# Side-chain replacements in a nanobody against a putative Donghicola regulator

The target, a putative regulator from Donghicola: MARLLLCDDDPMYSLALSALLGDWGHSVKTTETAQEALDHLASHTVDLAILDVVMPGGGGVSLLHQIKDLYPNLPTIVCTGRDFLFETPLMEIGMEKADEKIKKTIDPADLLAVINRLLKQAKKVG

The starting nanobody: QVQLVESGGGLVQTGDSLRLSCAASGRTSRIYVMGWFRQAPGKERELVAAIFTASGVTYYADFAKGRFTISRDNAKNMLYLRMSSLKPEDTAVYYCAAGRGLYGFTKAEGYDYWGQGTQVTVSS

Backbone model:
């Protein structure tokens, strides 16, 4: 069991993903904005974060950088909708701090494997 | 390869109840969401209700809330839609659908397997 943070402003995807992760035995906090995610991290322990790259008002890449600055050992996955396109080298550089990058269309079994690997790696590094 | 076969449609009167069934067979272990869609003549398929196969969490379109219930029998690989207080506006072909992923589950594009459909006609 791990404590997961999901930051995504799509309420349907958040419902679906939190239901799946809860069924896998994790506790999931969902947030809709970068500020809500940072507020939660300031007052709660989180073992892994999943961040939407494309949110209204921007912020997925900016949130990733803030999280890595404040919580450098927190495993972080960035995710995109199926139509997301990387358009600049700056965006690719901005996302390189993420421990994994996934599409939201990922097979849920593969997502579980990524989460489990990142959680195990975090325990080994300490 | 997943096969979906709907049954239970028919002609009913306004105010009646009806239960649709969907038998799922084949390689169902990678199905994470199942849903009922409907399509009236001249309209696009629209979601009626969805259920996530492991957790049992459900989602309903606004028009279905309070009148329709989606449920699943895991042992029999059956999906159900109980429809009550039926109206002429509910007249449509109803489809069972199954998806291998969670993203976009409120849209037809989010589903990988489809049944042939069952007609529901509600007369006044």
């Amino acid at each position: 069991m791990a404590r997961l943070l999901l930051c995504d402003d799509d309420p349907m995807y958040s419902l679906a993903l939190s239901a799946l992760l809860g069924d896998w035995g994790h506790s999931v906090k969902t947030t809709e904005t970068a500020q809500e995610a940072l507020d939660h991290l300031a007052s709660h322990t989180v073992d892994l974060a999943i961040l939407d790259v494309v949110m209204p008002g921007g912020g997925g890449v900016s949130l990733l950088h803030q999280i890595k600055d404040l919580y450098p050992n927190l495993p972080t996955i960035v995710c995109t909708g199926r139509d997301f396109l990387f358009e600049t080298p700056l965006m690719e550089i901005g996302m390189e701090k993420a421990d994994e990058k996934i599409k939201k269309t990922i097979d849920p079994a593969d997502l579980l494997a990524v989460i489990n690997r990142l959680l195990k790696q975090a325990k080994k590094v300490g | 390869q997943v096969q979906l076969v709907e049954s239970g449609g028919g002609l009913v009167q306004t105010g009646d109840s009806l239960r649709l069934s969907c038998a799922a067979s084949g390689r169902t272990s990678r199905i994470y969401v199942m849903g009922w869609f409907r399509q009236a003549p001249g309209k696009e398929r629209e979601l009626v209700a969805a259920i996530f196969t492991a957790s049992g969490v459900t989602y309903y379109a606004d028009f279905a809330k309070g009148r329709f219930t989606i449920s699943r029998d895991n042992a029999k690989n059956m999906l159900y839609l109980r429809m009550s207080s039926l109206k002429p506006e509910d007249t449509a072909v109803y489809y069972c659908a199954a998806g291998r992923g969670l993203y976009g589950f409120t849209k037809a594009e989010g589903y990988d397997y489809w049944g042939q459909g069952t007609q529901v006609t509600v007369s006044s």

The site on the target combined helices and loops. One helical stretch offered a largely nonpolar surface (M12, Y13, L15, A16, L17, A19, L20 and W24), with the acidic D23 toward one end. Nearby lay the target's loop residues D10, G81, R82 and K104 to D107, followed by the helical P108, A109 and D110.

Residues are numbered sequentially along each chain, without an antibody numbering scheme, and the nanobody's binding loops are called CDR1, CDR2 and CDR3. All structures and outcomes here were computed, so they are plausible predictions that no measurement has confirmed.

## Step 1: Y32→V + S55→I + T106→W + E109→Y

With Y32→V + S55→I + T106→W + E109→Y, the nanobody ranked worse than the starting design. Binder V32 still met target P108, and binder W106 still met target M12. Binder I55 added target D23 to serine's contact with A19, while binder Y109 reached target R82, where glutamate had made no steady contact.

These added contacts did not explain the decline, and no single replacement could be blamed. The starting design remained the running best.

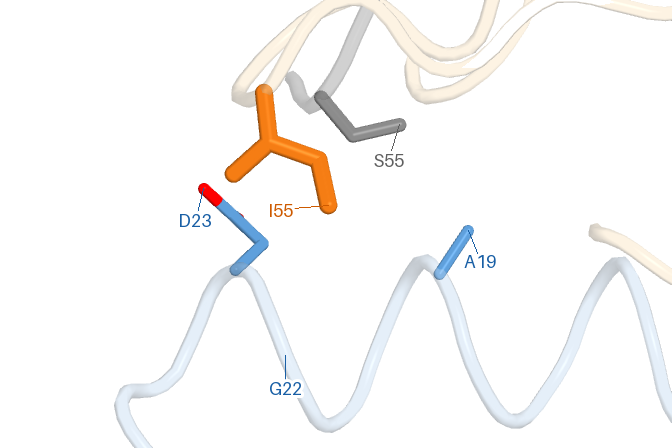
Binder S55→I beside target A19, G22 and D23, with the old side chain in gray, the new one in orange and target residues in blue. Throughout, dashed lines are the polar contacts of just the one model drawn; only those that persist from model to model count as bonds in the text.

## Step 2: Y103→D

Predicted affinity fell with Y103→D in CDR3. The tyrosine had rested against target Y13, G81, K104 and T105. Aspartate kept target Y13 and K104 and formed a salt bridge and a backbone hydrogen bond with target R82, but it also brought its negative charge close to target D10.

In this setting, the smaller contact surface and the repulsion may have outweighed the new ion pair. The replacement was dropped.

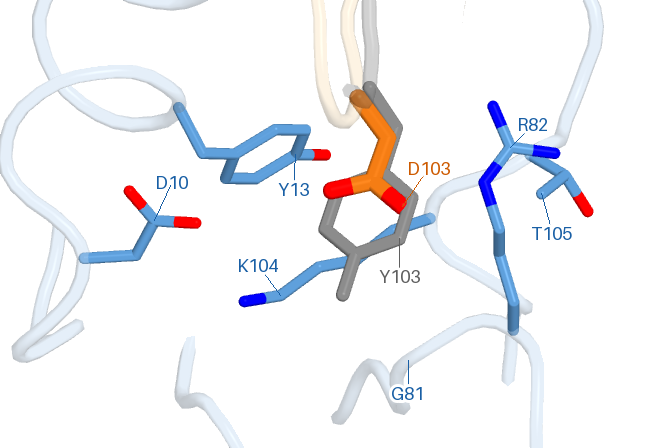
Binder Y103→D among target D10, Y13, G81, R82, K104 and T105.

## Step 3: Y32→T + A54→P

The modelled interface deteriorated under Y32→T + A54→P, and neither was kept. Binder position 32 stayed against target P108, and position 54 against target D23. Nearby, binder S55 traded its contact with target A19 for a backbone hydrogen bond to D23.

Threonine offers less surface than tyrosine, and proline restricts a loop's backbone. Either might have mattered, but the contacts did not settle it.

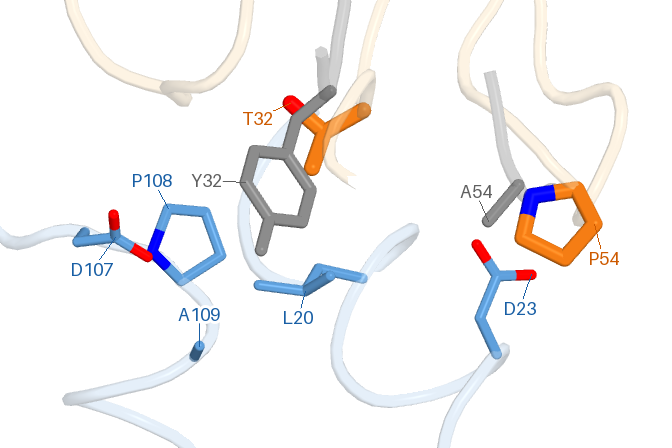
Binder Y32→T + A54→P with target L20, D23, D107, P108 and A109.

## Step 4: Y32→L + S55→N + L102→I + Y103→L

The combination Y32→L + S55→N + L102→I + Y103→L ranked far worse and was discarded. The variant could not be placed reliably on the target, so its contacts were unknown.

Previously, binder Y32 had touched target P108, binder S55 target A19, and binder L102 target A16 and L20, while binder Y103 lay between target Y13 and the loops. Removing aromatic rings while reshaping other contacting side chains may have disturbed too much of the fit at once.

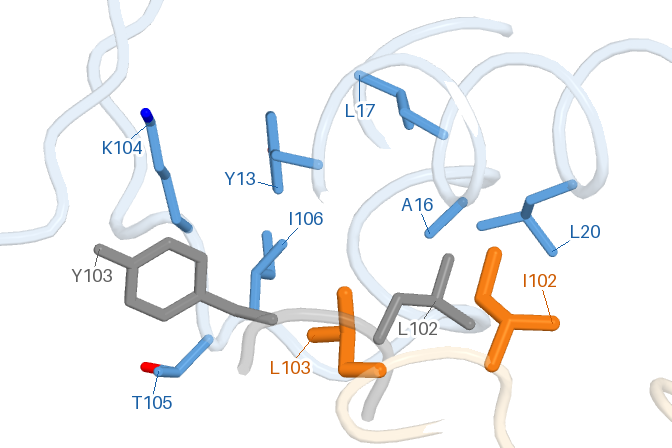
Binder L102→I + Y103→L near target Y13, A16, L17, L20, K104 and T105.

## Step 5: S29→D + S55→R

Predicted affinity rose with S29→D + S55→R, and this variant became the running best. Binder position 29 made no steady contact before or after. In CDR2, serine had touched target A19, whereas the longer arginine lay along target G22 and D23. Binder A54 gained target L20 and binder L102 gained target L17, although binder F105 lost target A16.

A positive side chain near the target's acidic D23 was a plausible benefit, but it was not tested separately from S29→D.

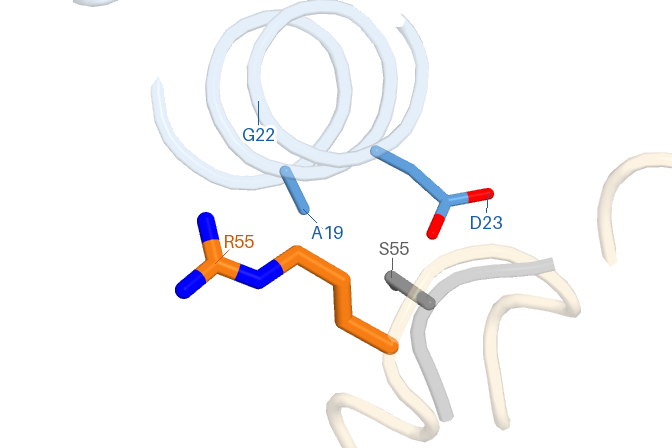
Binder S55→R next to target A19, G22 and D23.

## Step 6: Y32→P + F52→M + Y59→L + R100→S

After Y32→P + F52→M + Y59→L + R100→S, predicted affinity decreased sharply, and the running best stood. No dependable arrangement of the complex emerged.

In the running best, binder Y32 touched target L20 and P108 and hydrogen-bonded to the backbone of target A109. Binder F52 and Y59 covered target A16 and M12 respectively, and binder R100 grazed target D107 and P108. The simultaneous loss of these aromatic side chains could have removed much of the nonpolar contact, though their separate shares were unknown.

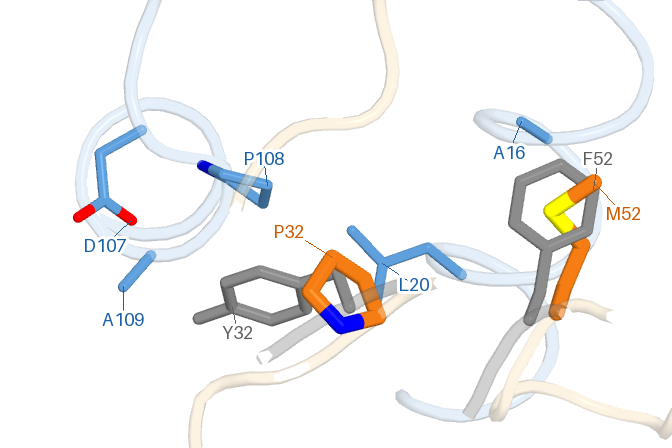
Binder Y32→P + F52→M with target A16, L20, D107, P108 and A109.

## Step 7: R100→I

On its own, R100→I in CDR3 ranked worse, so arginine stayed. It had only brushed target D107 and P108, and isoleucine retained just the faint contact with P108. Because opposite charges attract without tight contact, a positive residue here may have helped by sitting near the target's acidic D107.

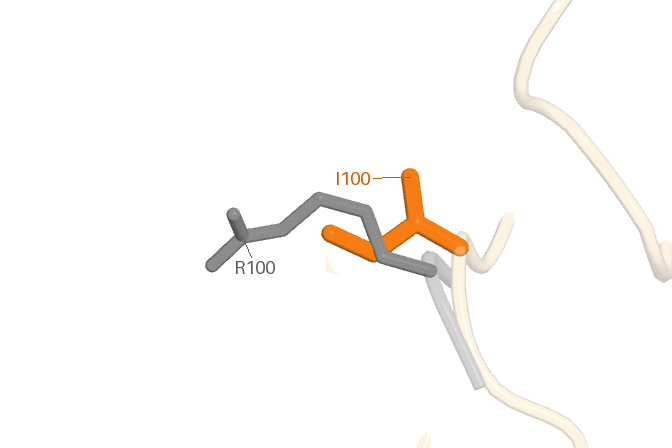
Binder R100→I, with no target residue near enough to be drawn.

## Step 8: R30→E + L102→G

The pair R30→E + L102→G brought a large fall in predicted affinity and was not kept. The variant's position on the target was uncertain.

Binder R30 had formed a salt bridge with target D107, and binder L102 had nestled among target A16, L17, L20 and P108. Glutamate would set one acid against another, while glycine would leave a nonpolar patch uncovered and loosen CDR3. Either or both could have caused the fall.

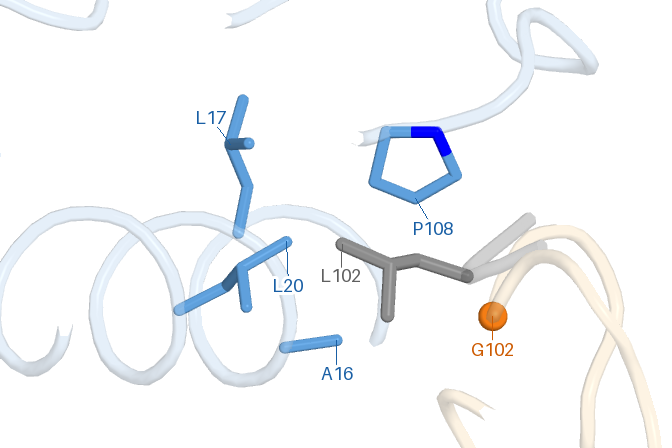
Binder L102→G, overlaid on the earlier design's pose, with target A16, L17, L20 and P108.

## Step 9: V57→I

With V57→I in CDR2, the modelled interface improved greatly, giving a new running best. Valine had touched target L15 and A19, whereas isoleucine, one carbon larger, touched only L15. That local change did not explain the gain.

Farther away, binder R30 gained a salt bridge to target D110, and binder Y32 gained contact with target W24 and a hydrogen bond to target D107. Binder A54 and R55 no longer pressed against target D23, nor binder L102 against target L20. The extra bulk may have shifted the whole nanobody a little, seating CDR1 more favorably.

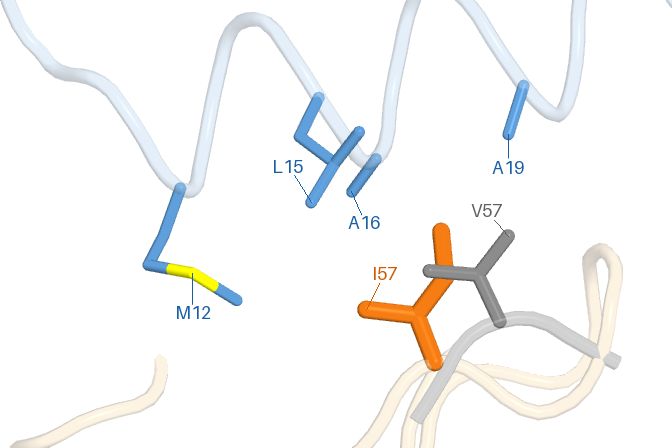
Binder V57→I beside target M12, L15, A16 and A19.

## Step 10: M34→L + F52→L + R55→T + F105→W

Predicted affinity increased with M34→L + F52→L + R55→T + F105→W, and all four were carried forward. Binder position 34 had no steady target contact in either form, and binder L52 met target A16 as phenylalanine had. Binder R55 had by then been touching target A19 and forming a salt bridge with D23; threonine kept only the A19 contact.

Binder W105 retained target M12, added a hydrogen bond to its backbone and reached target A16. Elsewhere, binder L102 regained target L20 and binder T106 met target M12, while binder A54 lost close contact with target A19 and L20, and binder R100 lost a salt bridge to target D107.

Tryptophan has a broader ring system than phenylalanine and an NH that can donate a hydrogen bond. It may have contributed, but the gain belonged to the set as a whole.

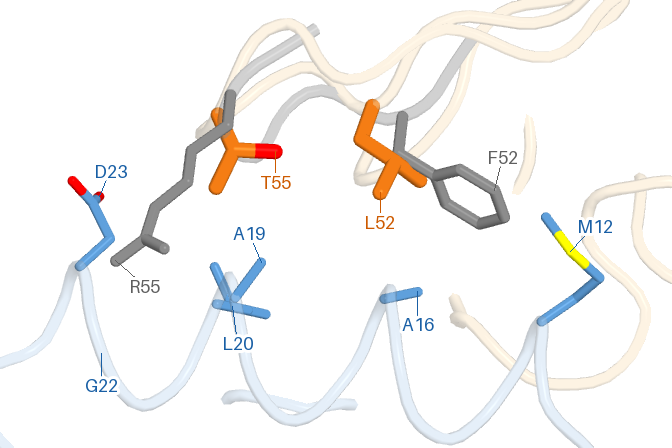
Binder F52→L + R55→T with target M12, A16, A19, L20, G22 and D23.

## Step 11: L52→F + Y59→T + Y103→R + G110→N

The variant carrying L52→F + Y59→T + Y103→R + G110→N ranked far worse and was set aside. It yielded no trustworthy model of the complex.

Phenylalanine at binder position 52 had been accommodated earlier, making it a less likely cause. Binder Y59 had covered target M12, binder Y103 had spanned target Y13, G81, R82, K104 and T105, and binder G110 had skimmed target R82. Arginine at 103 might have been repelled by the target's basic R82 and K104, but a smaller residue at 59 or a larger one at 110 could also have hurt.

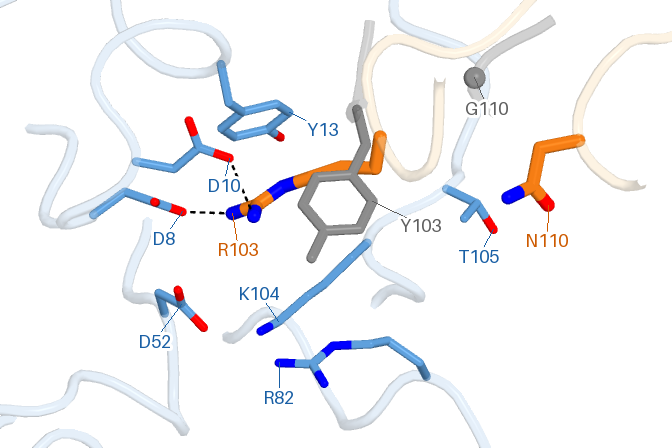
Binder Y103→R + G110→N near target D10, Y13, R82, K104 and T105.

## Step 12: D29→S + R100→K

Predicted affinity was essentially unchanged by D29→S + R100→K, so the running best was retained. Binder position 29 still had no steady partner, and binder K100 brushed target D107 and P108 just as arginine had. Together with step 7, this suggested that positive charge at position 100 mattered more than which side chain supplied it.

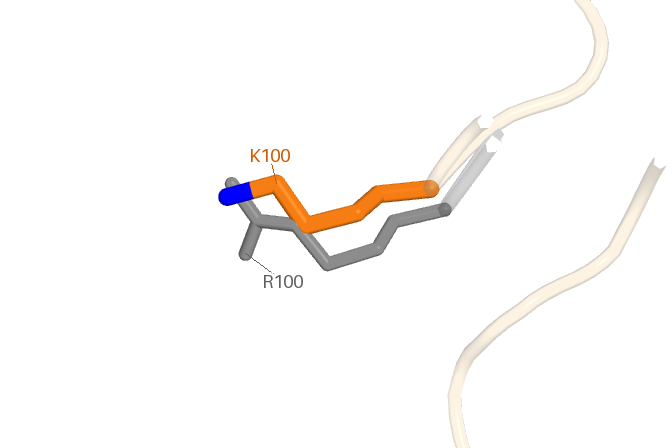
Binder R100→K, with no target residue within drawing distance.

## Step 13: Y32→D

The modelled interface deteriorated with Y32→D in CDR1, and tyrosine was kept. It had lain against target L20, W24, D107 and P108, hydrogen-bonding to D107 and the backbone of A109. Aspartate held on to target P108 alone and put a like charge beside D107. Binder R30 also lost its close fit against target D107 and its salt bridge to D110.

This lone replacement suggested that the location suited a large ring tipped with a hydroxyl better than a short acid.

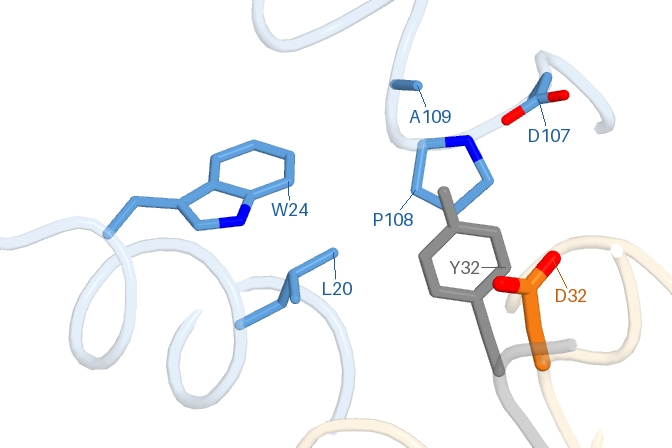
Binder Y32→D among target L20, W24, D107, P108 and A109.

## Step 14: T106→F

T106→F in CDR3 lowered predicted affinity and was not adopted. Both threonine and phenylalanine touched target M12, so the contacts offered no clear reason. Tryptophan here had also been part of a worse-ranked variant in step 1, hinting that aromatic bulk was poorly accommodated.

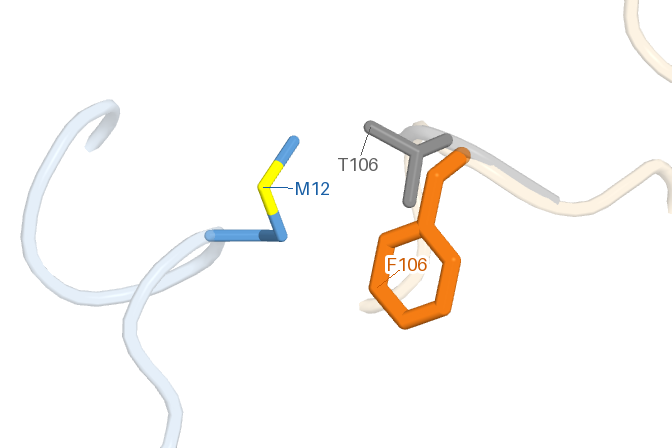
Binder T106→F beside target M12.

## Step 15: Y32→L + R100→K

Under Y32→L + R100→K, predicted affinity fell steeply, leaving the running best in place. Binder L32 kept only target P108, giving up tyrosine's hydrogen bonds and its reach to target L20, W24 and D107. Binder K100 only grazed target P108. Binder R30 suffered the same losses as in step 13, and binder L102 lost target P108.

Since R100→K had appeared harmless in step 12, the leucine was the likelier cause. Nonpolar character alone apparently could not stand in for tyrosine.

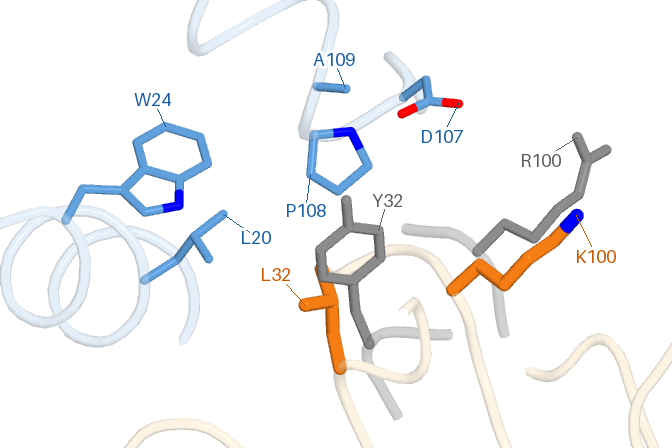
Binder Y32→L + R100→K with target L20, W24, D107, P108 and A109.

## Step 16: A54→N + Y103→D

The design with A54→N + Y103→D ranked about level with the running best and did not replace it. Binder N54 settled against target L20, which alanine had only skimmed. Binder D103 again paired with target R82 and sat close to target D10, this time keeping target T105 as well as Y13 and K104. Binder Y32 lost its hydrogen bond to target A109.

Y103→D alone had ranked worse in step 2. The asparagine may have offset that cost, or the intervening replacements may have made aspartate easier to accommodate.

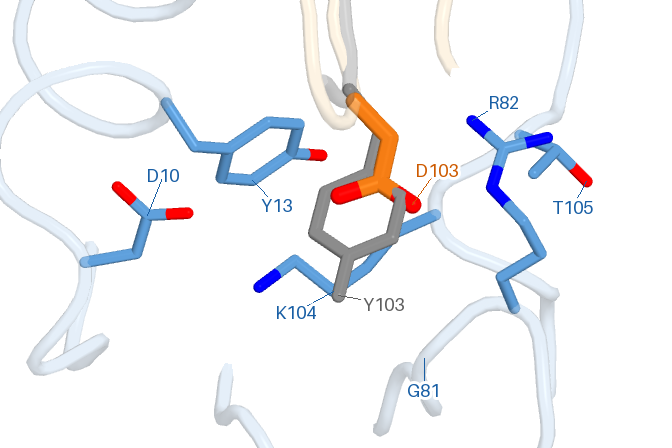
Binder Y103→D with target D10, Y13, G81, R82, K104 and T105.

## The resulting design

The best design overall came from step 10: QVQLVESGGGLVQTGDSLRLSCAASGRTDRIYVLGWFRQAPGKERELVAAILTATGITYYADFAKGRFTISRDNAKNMLYLRMSSLKPEDTAVYYCAAGRGLYGWTKAEGYDYWGQGTQVTVSS

It carried S29→D + M34→L + F52→L + S55→T + V57→I + F105→W, ranked far better than the start and had a confidently predicted interface.

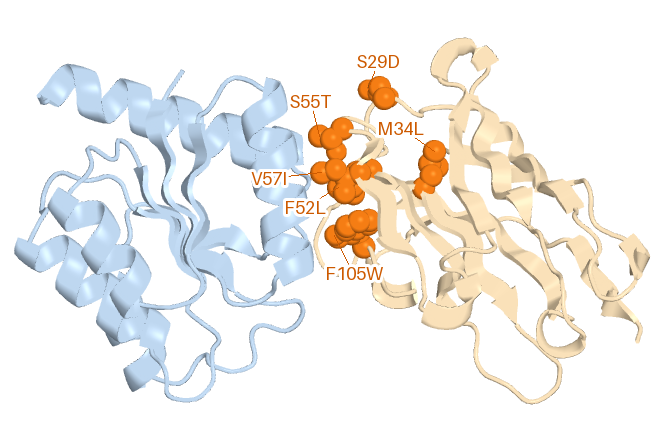
The whole final complex, with the target in pale blue, the binder in pale orange and side chains that differ from the start as orange spheres.

## What this target wants from a binder

In CDR1, the predictions favored tyrosine at binder position 32, with its ring against target L20, W24 and P108 and hydrogen bonds to target D107 and A109. Every variant that replaced it ranked worse, although only aspartate was tried alone. Binder R30 complemented the target's acidic D107 and D110.

Along the target's helix from M12 to L20, the predictions favored nonpolar cover from binder L52, I57, Y59, L102 and W105, with the smaller T55 and T106 alongside. Isoleucine at 57 was the only gain traced to a single replacement, while L52, T55 and W105 were supported only as part of a group. In CDR3, the predictions also favored arginine or lysine at 100 and a tyrosine at 103 spanning target Y13 and the loops, though aspartate there was tolerated in one setting.

The changes to avoid, by these predictions, were a smaller or acidic residue at binder position 32, loss of the positive charge at 100 and aromatic bulk at 106. An acid at 30, glycine at 102 and arginine at 103 were also suspect, though each appeared only alongside other replacements.